User: The target is an anti-sigma factor antagonist from Micromonospora, possibly one domain of it: MSVVGARFVVMGQREDRFHVEISVDDHVVDVRATGEVDIATVAAFRSALWSAPARPVLRLDLSGVRVLSAAGVRALVAAHLRIRARGGELVLLRPDPVVVRVLRATGLHRVIPIVDPCADRELVAC
The starting design is a 65-residue minibinder: MSDYEIFYRALYYAIREYIKDEKEVEKMARFNAKLYKEDEEYYKSEEGREEIEEYKRFIEREEAN
Where do they meet?

Reply: On a mostly helical face of the target, where V77, A78, L81, L108 and V111 offer nonpolar surface alongside W50, H80 and the arginines R46, R74, R82, R84, R86 and R110. All structures and binding effects here are predicted, not measured. Each candidate is compared with the parent, the best design so far.

User: Binder E24 forms a salt bridge with target R110. What does E to N at position 24 do?

Reply: It is predicted to be neutral, so the parent stays. N24 only grazes R110, suggesting that this charge pair contributes little.

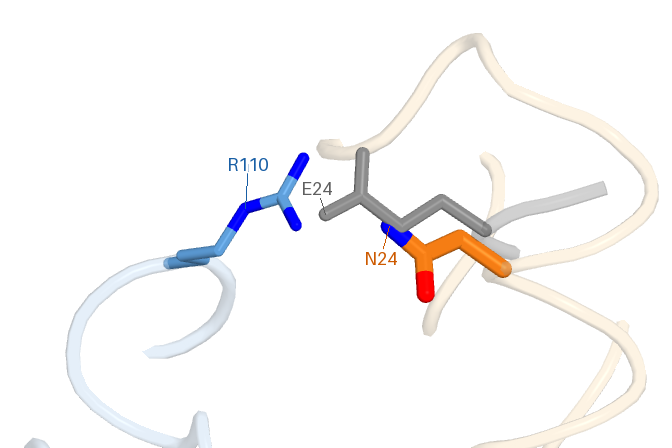
E to N at position 24 beside target R110, with the old side chain gray, the new one orange and target residues blue. Dashes in these pictures mark polar contacts in a single prediction; the description keeps to bonds found in a majority of the models.

User: D39, in a binder loop, makes salt bridges with target R46 and R74. And D to N at position 39?

Reply: Computed binding goes down, and the replacement is dropped. No reliable pose emerges. Asparagine is similar in size but uncharged, so the negative charge probably matters between these arginines.

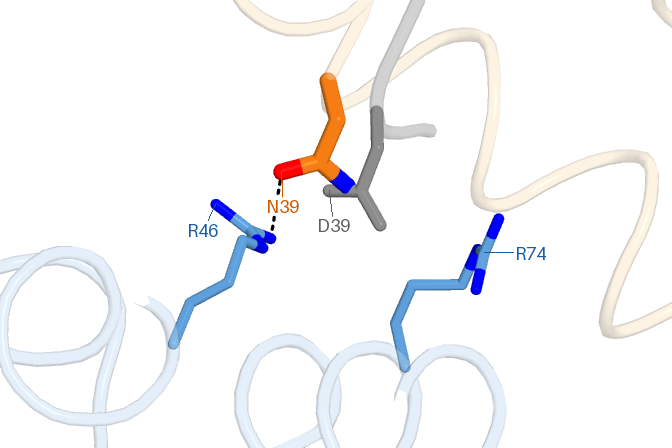
D to N at position 39, with target R46 and R74.

User: F31, in the binder's second helix, rests against target T106. How does F to Y at position 31 fare?

Reply: It is predicted to be deleterious, and F31 stays. The binder cannot be placed with confidence, so the idea that the added hydroxyl fits poorly is only a guess.

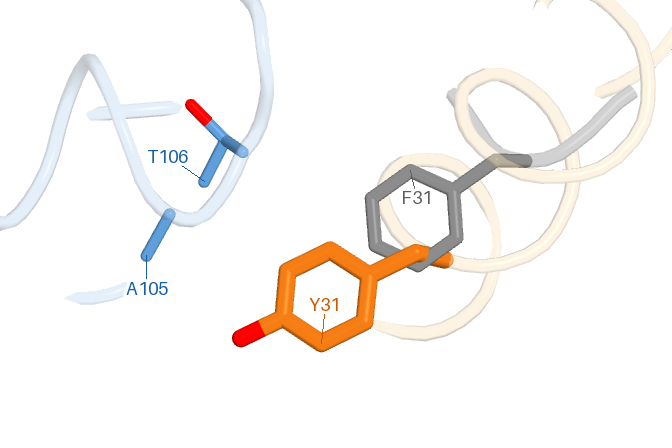
F to Y at position 31, with target A105 and T106.

User: In the binder's first helix, A14 just brushes target H80 and L81. What about A to V at position 14?

Reply: This is predicted to strengthen binding greatly, and the candidate becomes the parent. V14 nestles against target H80, L81 and R84, apparently filling space that alanine leaves empty. Binder F7 also reaches L81 and binder Y18 reaches H80, although the F31 contact with T106 and the D39 bridge to R46 drop out.

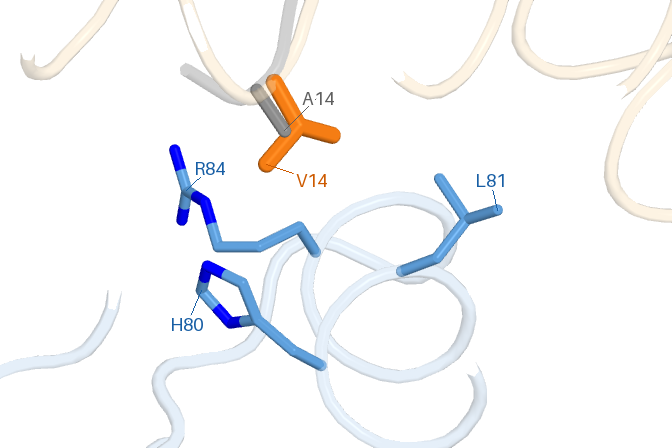
A to V at position 14, with target H80, L81 and R84.

User: Next come I to E at position 15, E to F at position 51 and R to I at position 61. Binder I15 grazes target V111, E51 lies against target W50, and R61 hydrogen-bonds to the backbone of target A85. What happens?

Reply: Computed binding goes down sharply, and none is kept. There is no trustworthy pose to inspect. A charge beside V111, a lost acid or a lost hydrogen bond could each contribute.

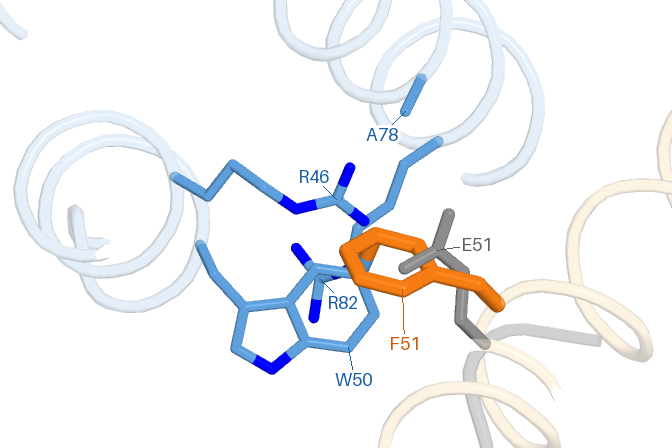
E to F at position 51, with target R46, W50, A78 and R82.

User: E54, in the binder's fourth helix, pairs with target R82 and R86. What comes of E to D at position 54?

Reply: It is predicted to weaken binding, so E54 stays. D54 keeps both salt bridges, and the contacts do not explain the loss. Aspartate's shorter reach or lower helix propensity may be responsible.

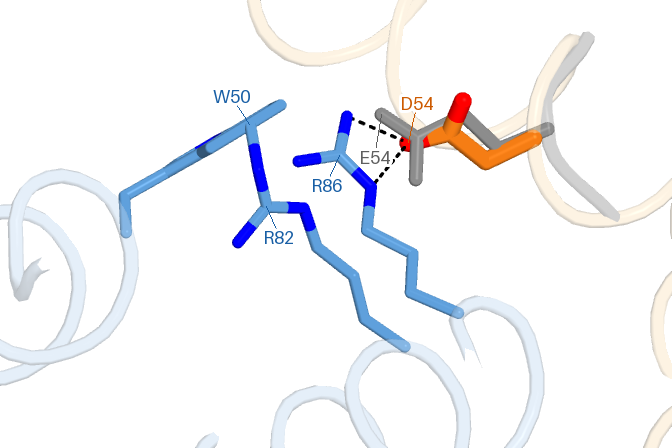
E to D at position 54, with target W50, R82 and R86.

User: Y42, in the binder's third helix, lies against target R46. How about Y to S at position 42?

Reply: The replacement is predicted to be strongly deleterious and is discarded. S42 has no lasting hold on the target. Binder Y18 also loses target H80, and binder Y55 loses its hydrogen bond to the target's A78 backbone. The ring probably gives R46 a broad surface that serine cannot supply.

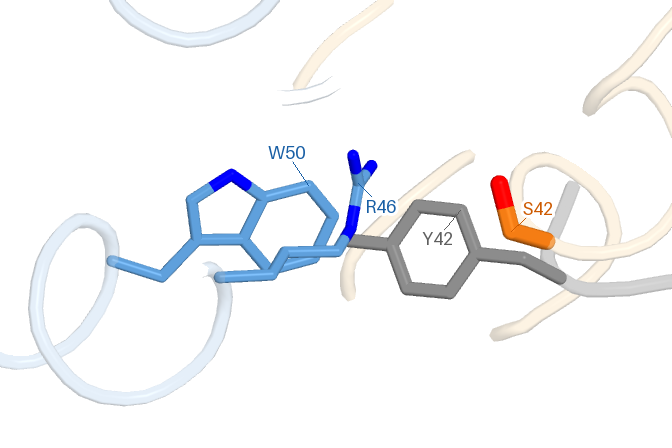
Y to S at position 42, with target R46 and W50.

User: Back at binder I15 and its light contact with target V111, what does I to Y at position 15 do?

Reply: Computed binding falls steeply, so I15 remains. Y15 meets target G107 and V111 and hydrogen-bonds to the T106 backbone, but the binder shifts, and its F7, A10 and L11 all leave target L81. The larger ring seems to gain local contacts at the expense of that nonpolar cluster.

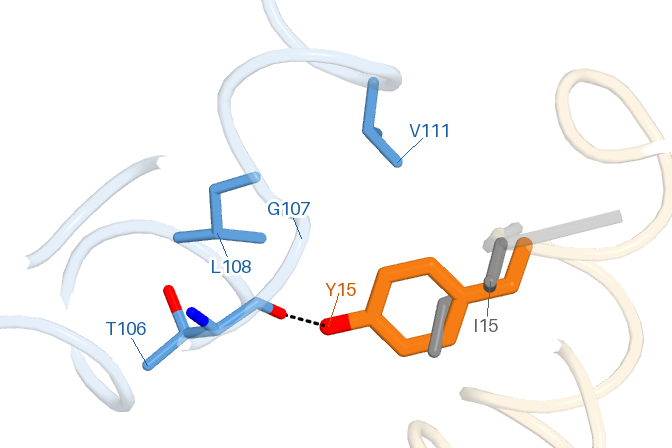
I to Y at position 15, with target T106, G107, L108 and V111 and the old binder overlaid on the new pose.

User: Binder L35 touches target R74, E54 bridges to R82 and R86, and F58 covers A85. What about L to I at position 35, E to S at position 54 and F to A at position 58 together?

Reply: The combination is predicted to weaken binding greatly and is set aside. I35 still touches R74, but S54 and A58 only skim A85. The missing salt bridges and ring are plausible causes, though their effects cannot be separated.

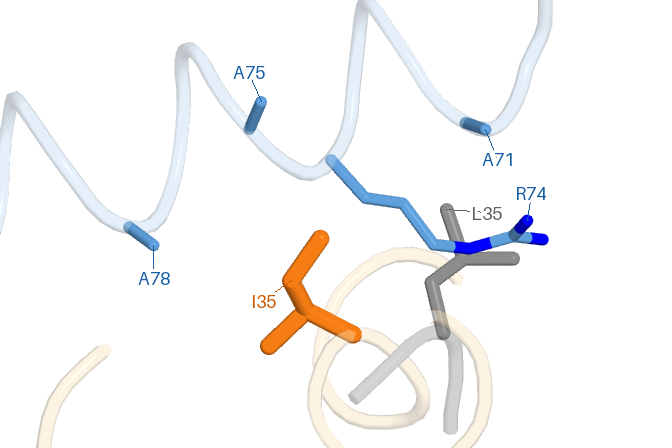
L to I at position 35, with target A71, R74, A75 and A78 and the old binder overlaid on the new pose.

User: And E to W at position 54 alone, in place of the acid that pairs with target R82 and R86?

Reply: That is predicted to be highly deleterious, leaving the parent unchanged. W54 lies across target L81, R82 and A85 without the salt bridges. The pose moves, taking binder F7, A10 and L11 off L81, so added bulk and lost charge may both count.

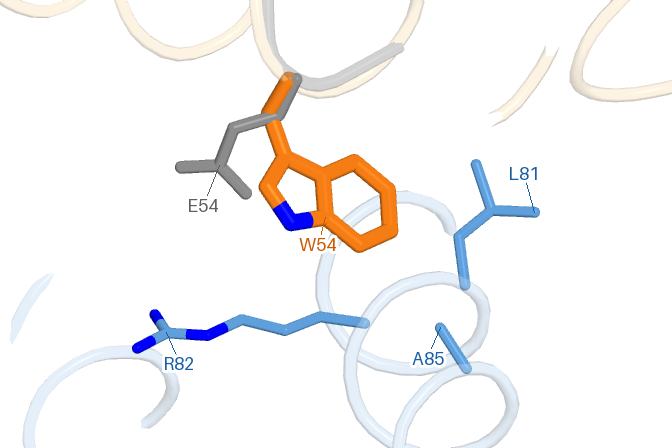
E to W at position 54, with target L81, R82 and A85 and the old binder overlaid on the new pose.

User: Binder V14 sits against target H80, L81 and R84. How does V to I at position 14 compare?

Reply: Computed binding goes down a long way, and valine stays. I14 touches the same residues, but binder F7 loses L81 and binder Y18 loses H80. The space appears to fit valine closely, with one more carbon enough to hold its neighbors off the target.

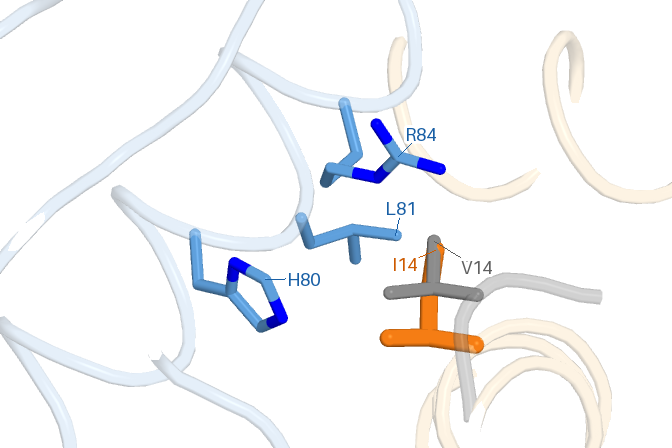
V to I at position 14, with target H80, L81 and R84.

User: F7, in the binder's first helix, contacts target L81. What is the effect of F to Y at position 7?

Reply: It is predicted to weaken binding and is not carried forward. Y7 still meets L81, so the contacts offer no clear reason. A hydroxyl may be awkward in these nonpolar surroundings.

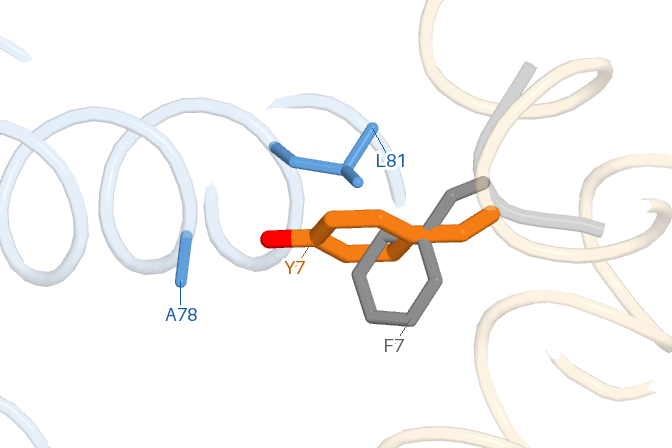
F to Y at position 7, with target A78 and L81.

User: What about Y to A at position 42, where the binder's ring meets target R46?

Reply: Computed binding drops heavily, so Y42 is retained. A42 hardly reaches R46, and a new contact between binder E47 and target W50 does not compensate. Serine and alanine together suggest that this position needs a large side chain.

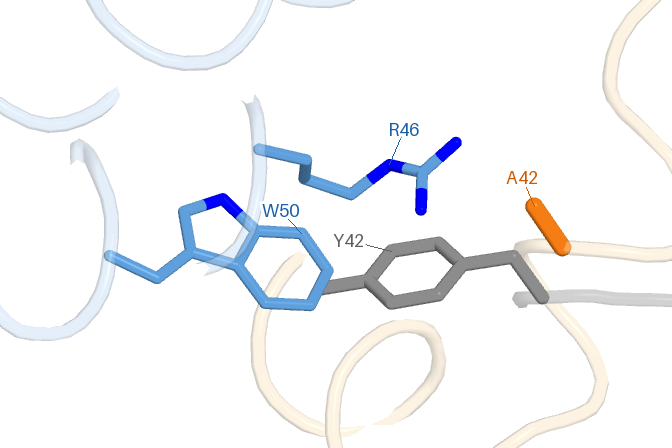
Y to A at position 42, with target R46 and W50.

User: N32, in the binder's second helix, has only a glancing contact with target V77. And N to Y at position 32?

Reply: It is predicted to be beneficial, making this candidate the parent. Y32 lies against target V77 and L108 and hydrogen-bonds to the backbone of T106 and L108, while binder M28 leaves target G107. Tyrosine seems to suit a spot that offers both nonpolar surface and backbone partners.

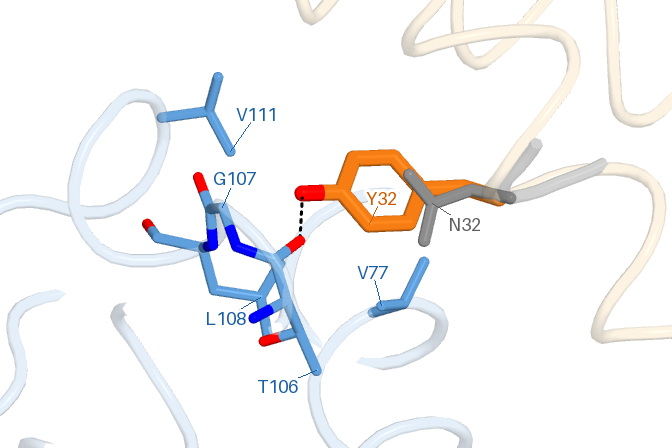
N to Y at position 32, with target V77, T106, G107, L108 and V111.

User: Another candidate has Y to L at position 36, E to Q at position 47 and Y to F at position 55. Binder Y36 and E47 make no consistent target contact, while Y55 rests on target L81 and R82. How does it do?

Reply: Computed binding goes up, and all three replacements enter the parent. L36 reaches target V77 and A78, Q47 meets W50, and F55 keeps L81 and R82. Binder E38 gains a salt bridge to target R74, while binder E51 loses a hydrogen bond to W50. Better nonpolar packing is a reasonable explanation, but no single replacement can be credited.

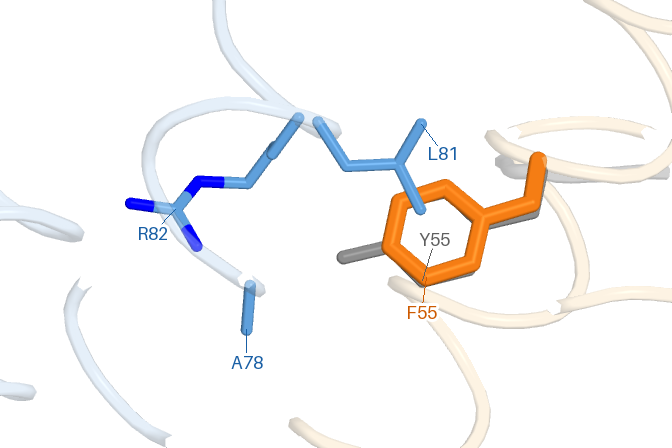
Y to F at position 55, with target A78, L81 and R82.

User: With binder Q47 against target W50, what does Q to N at position 47 do?

Reply: The change is predicted to be neutral, and Q47 stays. The shorter N47 loses touch with the target, and binder E51 loses its bridge to target R82. Neither contact seems essential here.

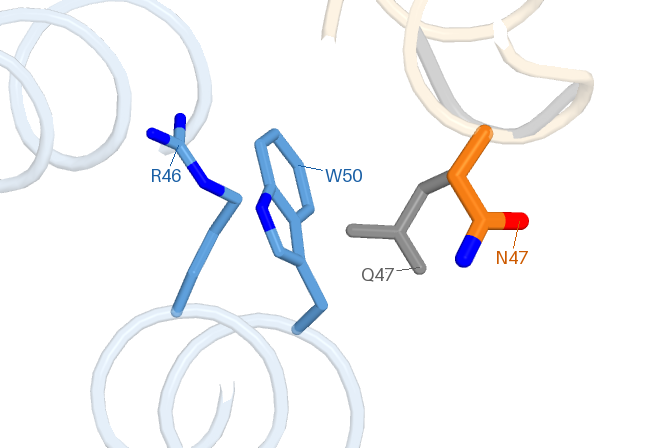
Q to N at position 47, with target R46 and W50.

User: And Q to Y at position 47, at that same contact with target W50?

Reply: Computed binding is about level, so the parent stands. Y47 lies against W50, and binder Y42 gains a hydrogen bond to it. The position appears tolerant of quite different sizes.

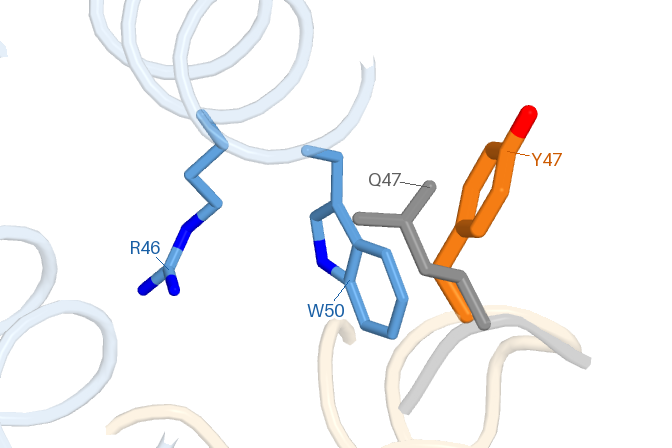
Q to Y at position 47, with target R46 and W50.

User: Binder L36 contacts target V77 and A78, D39 bridges to R46 and R74, and Y43 grazes A78. What follows from L to E at position 36, D to Y at position 39 and Y to I at position 43?

Reply: Together they are predicted to be strongly deleterious, and none is adopted. E36 only brushes R74, Y39 touches R74 without either salt bridge, and I43 makes no dependable contact. Losing the charge at 39 fits the earlier asparagine result, but the other replacements may share the cost.

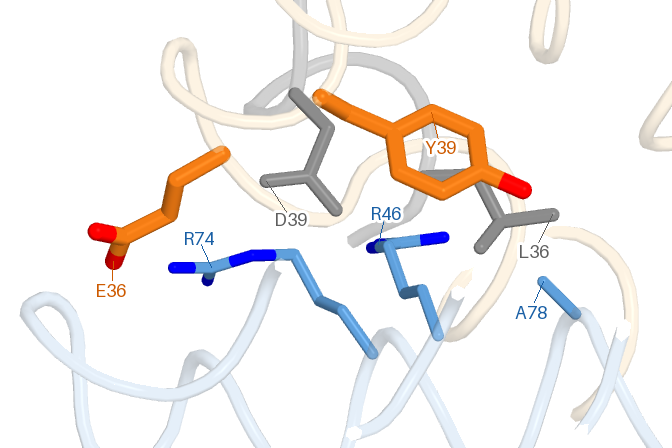
L to E at position 36 and D to Y at position 39, with target R46, R74 and A78 and the old binder overlaid on the new pose.

User: Binder F58 covers target A85. What about F to L at position 58?

Reply: It is predicted to be neutral, and F58 is kept. L58 also covers A85, so an aromatic ring seems unnecessary there.

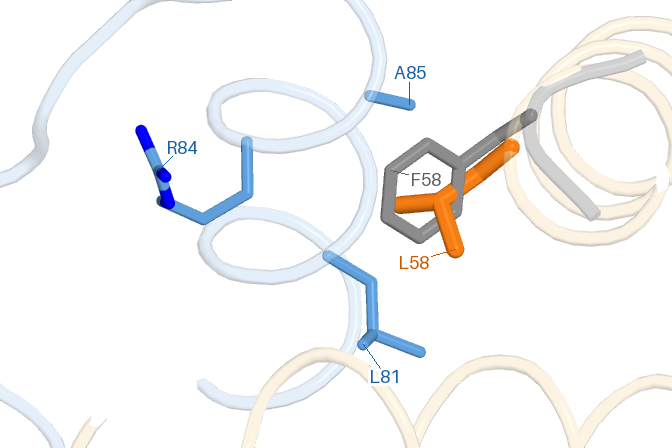
F to L at position 58, with target L81, R84 and A85.

User: Which design comes out best overall?

Reply: The one carrying V14, Y32, L36, Q47 and F55. It is predicted to bind far better than the starting design, with a confidently modelled interface.

Its sequence is: MSDYEIFYRALYYVIREYIKDEKEVEKMARFYAKLLKEDEEYYKSEQGREEIEEFKRFIEREEAN

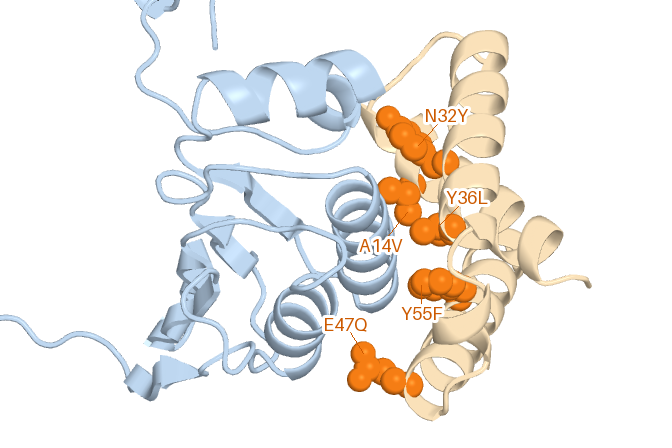
The whole final complex, with the target pale blue, the binder pale orange and side chains that differ from the start as orange spheres.

User: What does this target want from a binder?

Reply: The predictions favor closely fitted nonpolar side chains around target L81 and V77. That means valine at binder position 14, between a too-small alanine and a too-large isoleucine, and tyrosine at 32, which also reaches the backbone of target T106 to L108. Leucine at 36 and phenylalanine at 55 fit this picture, though their support comes only from a combined change.

For the target's arginines, the predictions favor aspartate at binder position 39 facing R46 and R74, a large side chain such as tyrosine at 42 against R46, and glutamate at 54 near R82 and R86. Binder positions 24, 47 and 58 tolerate the single replacements tried.

They disfavor removing the charge at 39, shrinking 42, shortening the acid at 54 and adding hydroxyls to the phenylalanines at 7 and 31. They also disfavor bulky aromatics at 15 or 54, which make new contacts but displace the binder's first helix from target L81.